A tryptophan on a β-strand marks the binding site of this MORN repeat-containing protein from Marseilleviridae, a surface of strands and loops that mixes hydrophobic, polar and charged side chains. Facing it is a 78-residue, three-helix minibinder.

Target sequence, possibly a single domain: MQSTKTLLPDQGDGKIRHQKVKRWKEWDFMGRVRHHKKVERFCDGKRHGNSDVFINGKIDSSTQYVDGEMHGTERVWFESGRLSMVTHYFKGKCHGVHKTFHEDGTIAWETRYVQDKPFDDERFWGLEEGKSSKKQSER

Starting binder: NPLIKELEEIIKEVEEIAYKFLNPMFQREAVDALGEAEDLLKEIKENPNDKEIIEKVKKIIKSLKEVYEELKEIAKSQ

Backbone model:
Amino acid sequence: MQSTKTLLPDQGDGKIRHQKVKRWKEWDFMGRVRHHKKVERFCDGKRHGNSDVFINGKIDSSTQYVDGEMHGTERVWFESGRLSMVTHYFKGKCHGVHKTFHEDGTIAWETRYVQDKPFDDERFWGLEEGKSSKKQSER
Amino acid sequence: NPLIKELEEIIKEVEEIAYKFLNPMFQREAVDALGEAEDLLKEIKENPNDKEIIEKVKKIIKSLKEVYEELKEIAKSQ
Repeated sequence: MQSTKTLLPDQGDGKIRHQKVKRWKEWDFMGRVRHHKKVERFCDGKRHGNSDVFINGKIDSSTQYVDGEMHGTERVWFESGRLSMVTHYFKGKCHGVHKTFHEDGTIAWETRYVQDKPFDDERFWGLEEGKSSKKQSER
Repeated sequence: NPLIKELEEIIKEVEEIAYKFLNPMFQREAVDALGEAEDLLKEIKENPNDKEIIEKVKKIIKSLKEVYEELKEIAKSQ
């Protein structure tokens, strides 16, 4: 793994910003090599801004941070470059809309979360719940 | 072609466990594998006797079964 740290330009607010770039190789299930690059951004020593992963030069994922915690949007892309997943976070927990997509761009799954827990009840899962203490727990 | 049915079945099983039972932080591997599997499903439906496509479909079925077992373990620990 290669790793570098670079000081970023001053924004005029007295805060110290830097980024770290890490590179490594992995192999997929077909034996193809995957060159990974991760760019992490920091403000005053805490993750702040986007943390981006690239595979073979294409964006694979991007996660927003504020003051060291996931906050805002996380996006993931298929190798094709099409969006595969979007998740919203509030202070480190899933909060807001979560969607996954098929390669053709249609929605494969959609859920809303409140503090890491799905907001909608058993109807999201296609199960016949809603009854407390039913067979399926609310895990 | 029996591989088509087998691939369709494992896709549905992986989708169900990933999307119904797992927090989004654990869904990424499933979403990636499902995207590849869906593309291969289309290819084998269009070219059911192509030897290269058949071999890729066999590999993705095996990979999806491994993903499924891994996701089952994650679901147990939630």

All structures and outcomes here are computed, and none has been checked by experiment.

From helix 1, binder Y19 and K20 rest against that tryptophan, target W109. Helix 2 supplies most of the interface, from binder P24 to D39, while helix 3 meets target loop residues F29 and M30. Each step modifies the baseline, the best design so far.

The first step, E38N, ranks lower than the start. In helix 2, binder E38 lies against target H102 and hydrogen-bonds to it. Asparagine is shorter and neutral, so it may serve that histidine poorly, but this variant cannot be placed reliably enough to tell.

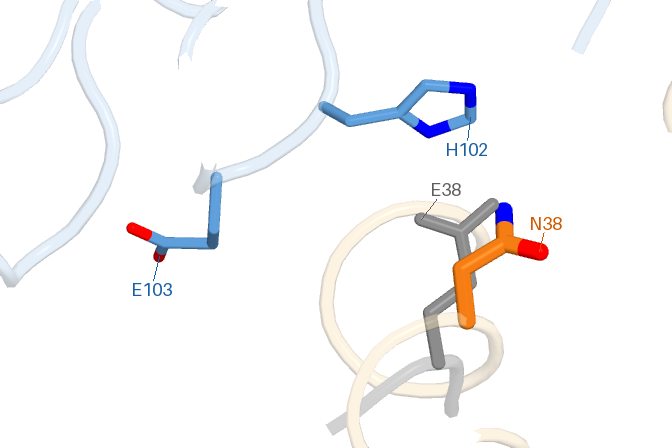
E38N near target H102 and E103, with the old side chain gray, the new one orange and target residues blue. Each close-up shows one of several predicted models, with close polar atoms joined by dashes; the text counts only contacts that most of the models share.

E38Q ranks far lower than the start. Glutamine keeps glutamate's length and can still form hydrogen bonds, which suggests that the negative charge matters beside target H102. Again the modelled placement is too uncertain to read, and the start remains the baseline.

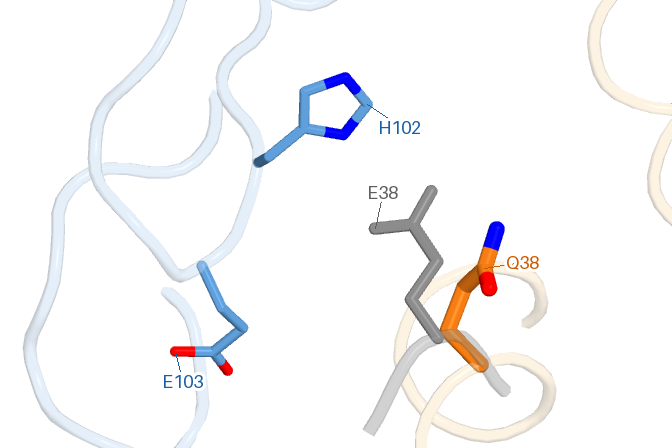
E38Q beside target H102 and E103.

Together, Y19F and N23P are predicted to be harmless, with no real gain. In helix 1, phenylalanine keeps tyrosine's packing against target T100 and W109 and the backbone hydrogen bond to W109. Binder loop position 23 only grazes the target as either residue. Neither swap is kept.

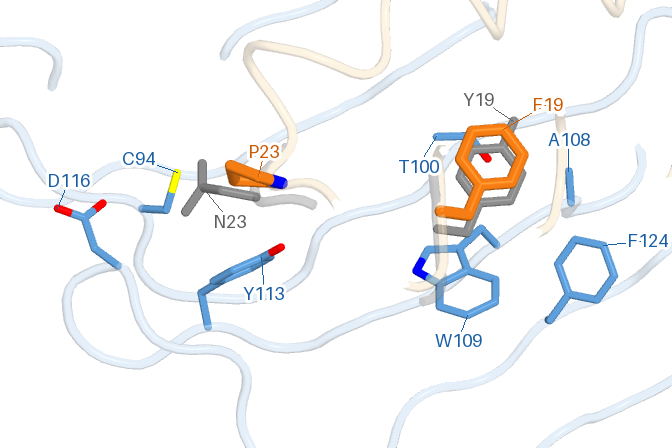
Y19F and N23P among target residues including T100, W109, Y113 and D116.

With D32K, predicted affinity rises sharply. The helix 2 aspartate sits close to another negative charge, target D60. Lysine forms a salt bridge there instead and lays its hydrocarbon stem against target V76, while binder R28 gives up its own bridge to D60. Turning repulsion into attraction probably explains the gain, and this design becomes the baseline.

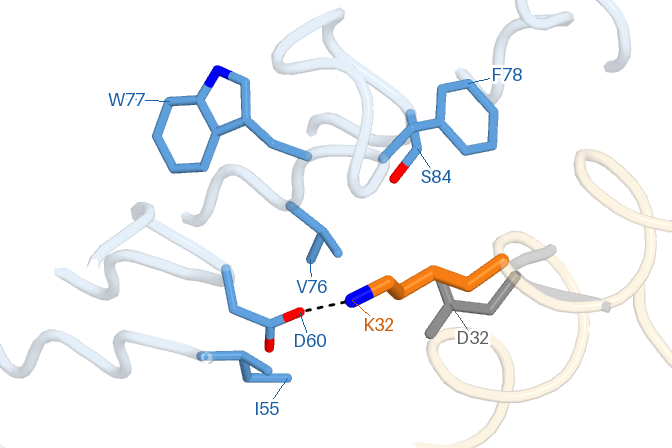
D32K with target D60, V76 and their neighbors.

The pair Q27H and E38R scores far below the new baseline. In helix 2, binder Q27 hydrogen-bonds to target H98, whereas histidine leans on target M85 and T100. Arginine at 38 loses the hold on target H102 and finds no lasting partner, and the binder shifts. Either swap could be responsible, and both are dropped.

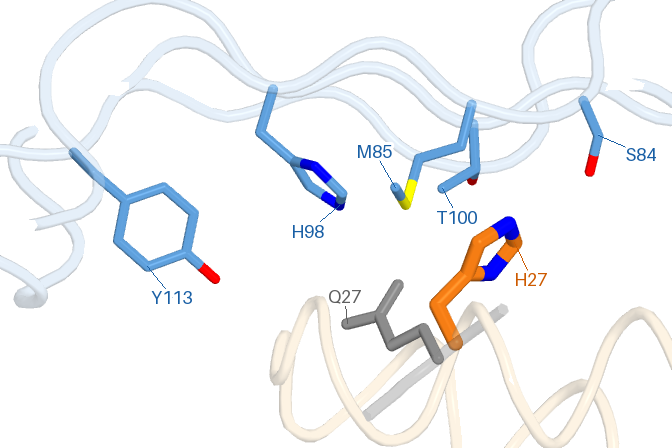
Q27H near target M85, H98 and T100.

P24K is predicted to be harmful. Binder P24, early in helix 2, nestles among target T87, C94, H98 and Y113. Lysine touches the same residues, so its partners alone do not explain the decline. A compact, rigid ring may suit both this niche and the start of a helix better than a flexible, charged chain.

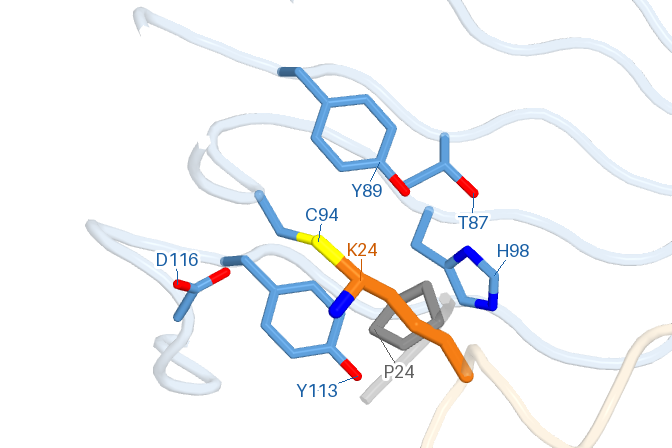
P24K among target T87, C94, H98 and Y113.

Predicted affinity decreases with K32R and I60R. Arginine at binder position 32 keeps the salt bridge to target D60 but lacks lysine's contact with target V76. In helix 3, arginine at 60 still meets target F29, though it may suit an aromatic ring less well than the compact, hydrophobic isoleucine. The effects cannot be separated, and the baseline stands.

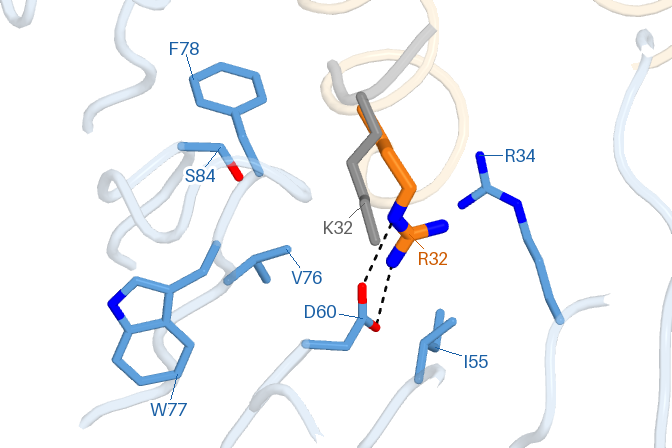
K32R with target D60, V76 and F78.

Combining G35V with I60L ranks far lower. Binder G35 in helix 2 only brushes target F78 and E103. Valine presses against F78, the binder shifts, and its V31 loses target F78 and S84. Leucine at 60 retains the contact with target F29. Crowding at 35 is the likelier cause, although it is not tested alone.

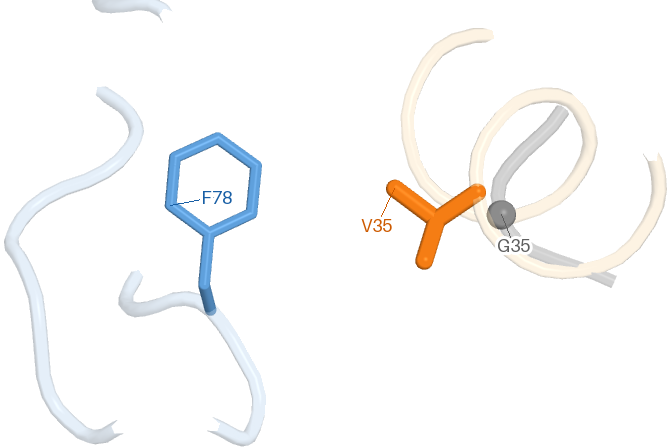
G35V beside target F78, with the old binder laid onto the new pose.

Under E38K, predicted affinity falls steeply. Lysine gives up glutamate's hydrogen bond and packing with target H102 and settles on nothing else. Since neutral amides also fare poorly here, the position appears to need a carboxylate, and binder E38 stays.

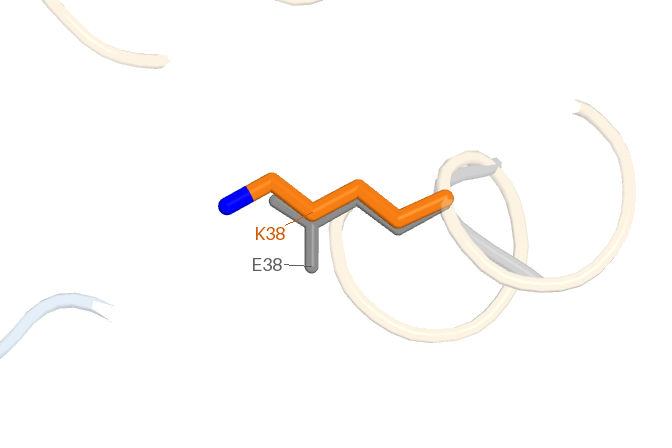
E38K, with the old binder superimposed on the new pose and no target residue close enough to draw.

R28E scores far below the baseline. There, binder R28 in helix 2 forms a salt bridge with target E74 and rests on target V76. Glutamate holds neither contact, and the binder docks differently, plausibly because an acid is repelled by target E74 and D60.

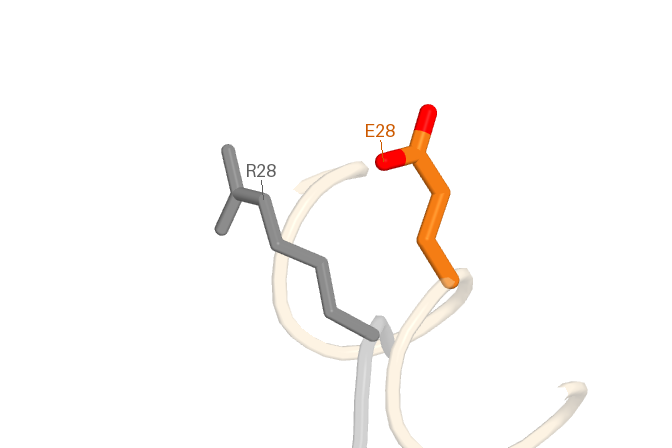
R28E, with the old binder overlaid on the new pose and no target residue near enough to show.

P24F is predicted to be very harmful. Phenylalanine reaches the same partners as proline, target T87, C94, H98 and Y113, but binder N23 loses its hydrogen bond to target D116, as it does with P24K. With both a charged and an aromatic replacement ranking lower, proline's small size or backbone constraint seems to be what counts.

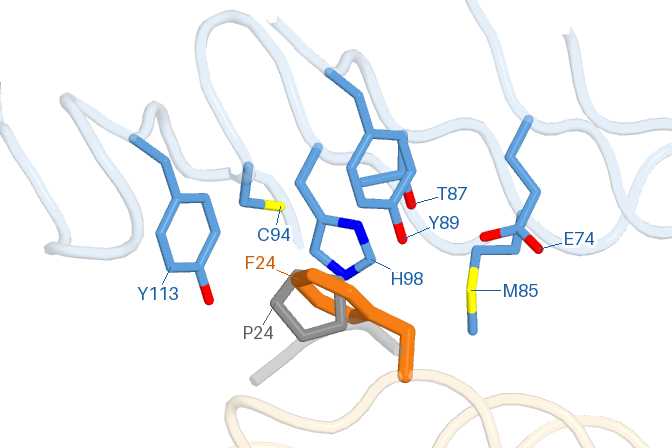
P24F among target T87, C94, H98 and Y113.

On its own, Y19F ranks lower. The ring still lies against target T100 and W109, but the backbone hydrogen bond to W109 disappears, and binder V31 leaves target F78. The swap looks harmless alongside N23P in the starting design, so any benefit from tyrosine's hydroxyl may depend on context. Binder Y19 stays.

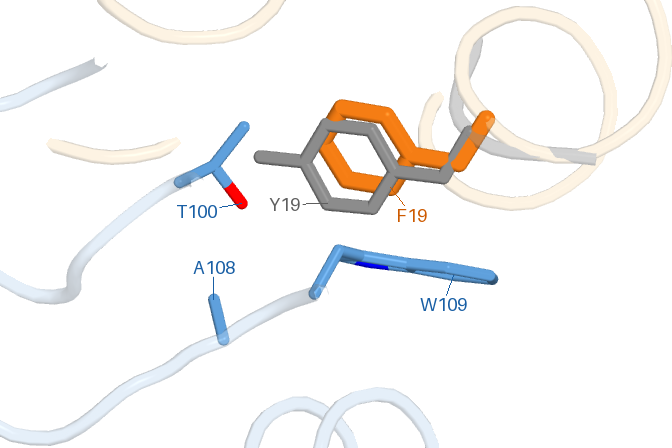
Y19F beside target T100, A108 and W109.

Predicted affinity increases with R28K and D39I, both in helix 2. Lysine preserves the salt bridge to target E74 and the packing on V76, and also reaches target M85. Isoleucine stays against target E103 without aspartate's repelling charge. Nearby, binder E38 gains a hydrogen bond to the backbone of target E103, and binder L40 meets target F29. Either swap may contribute, and both enter the baseline.

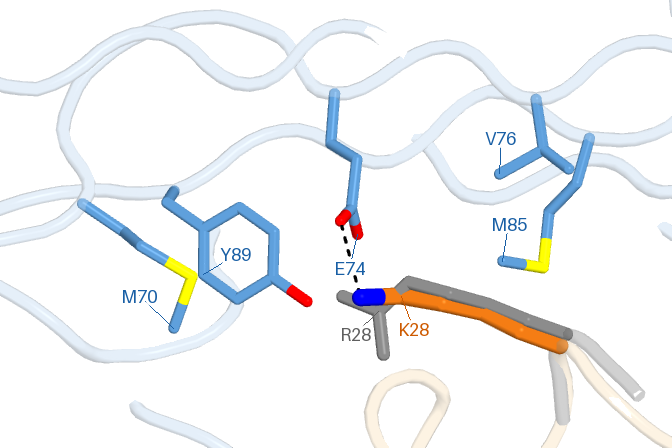
R28K with target E74, V76 and M85.

Y19I scores below this baseline. Isoleucine still touches target W109 but loses the backbone hydrogen bond to it and the contact with target T100. A short, branched side chain probably cannot span these strand residues as tyrosine does, and new contacts elsewhere do not compensate.

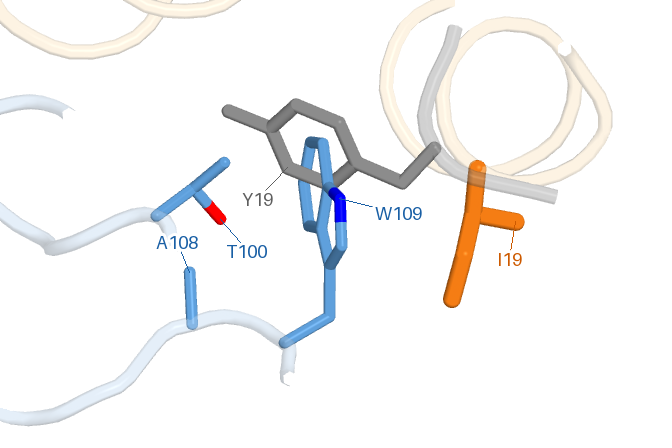
Y19I beside target T100, A108 and W109.

When P24K is paired with I39D, predicted affinity falls sharply. Lysine at 24 lacks proline's contact with target T87, and aspartate at 39 returns a negative charge to the side of target E103. P24K already ranks lower by itself, so the aspartate's share is uncertain. Neither is kept.

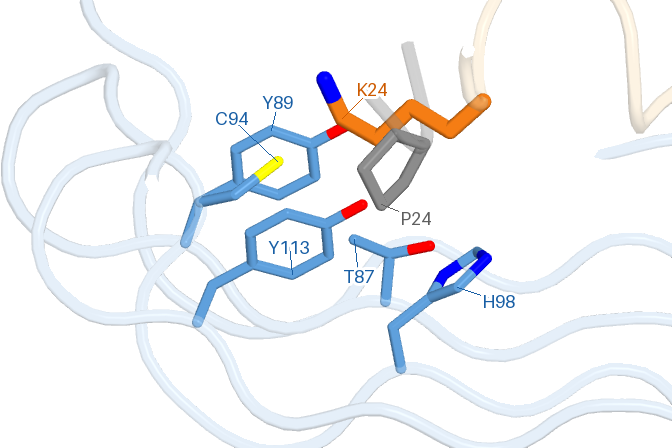
P24K with target T87, Y89, C94, H98 and Y113.

E15Q leaves predicted affinity essentially unchanged. This helix 1 glutamate only skims target H102, and glutamine skims target H102 and A108. Charge seems to matter little at this fringe of the interface, and the baseline keeps E15.

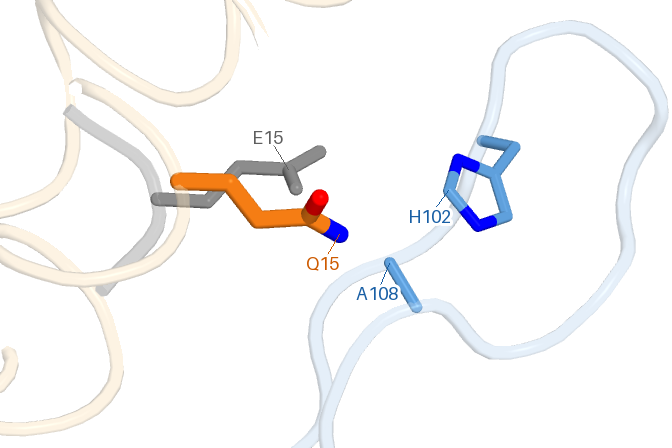
E15Q near target H102 and A108.

E36S ranks about level with the baseline. Binder E36 in helix 2 lies against target F29 but also near the like charge of target E79. Serine sheds the repulsion along with most of the packing, and the two effects may cancel. The swap is not carried forward.

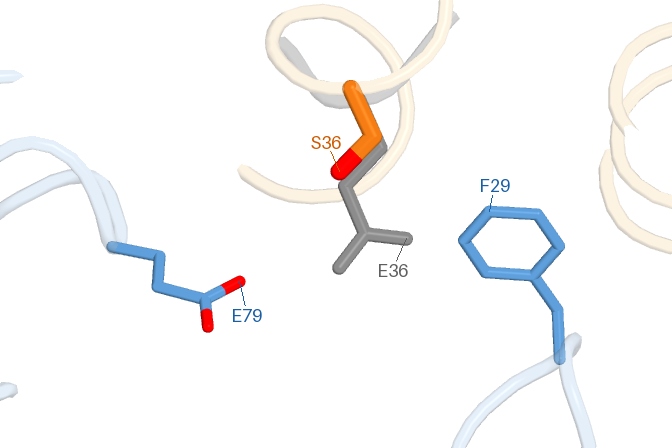
E36S near target F29 and E79.

The best design overall carries D32K, R28K and D39I. It ranks far higher than the start, and its interface is predicted with confidence.

Final binder: NPLIKELEEIIKEVEEIAYKFLNPMFQKEAVKALGEAEILLKEIKENPNDKEIIEKVKKIIKSLKEVYEELKEIAKSQ

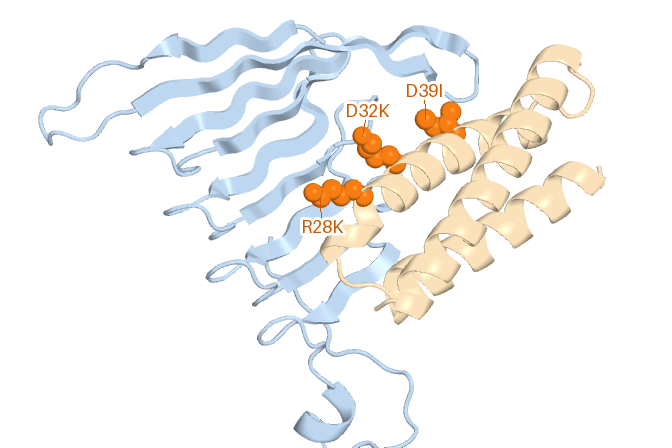
The whole final complex, with the target pale blue, the binder pale orange and the changed binder side chains K28, K32 and I39 as orange spheres.

Against this target, the predictions favor a helix 2 that answers the local charges. Binder positions 28 and 32 do best with lysines, whose tips pair with target E74 and D60 while their stems cover target V76. Binder position 38 calls for glutamate against target H102, and an uncharged isoleucine at 39 appears to suit target E103, though that evidence comes only from paired swaps. Shape matters too: proline at binder position 24 fits the niche by target H98 and Y113, and tyrosine at 19 spans target T100 and W109. Binder Q27, G35 and I60 are reasonable to retain, although none is tested alone, while positions 15 and 36 tolerate the neutral swaps tried. The things to avoid in the binder are acids facing the target's acids, amides or positive charges at 38, large side chains at 24, a short branched one at 19 and, more tentatively, added bulk at 35.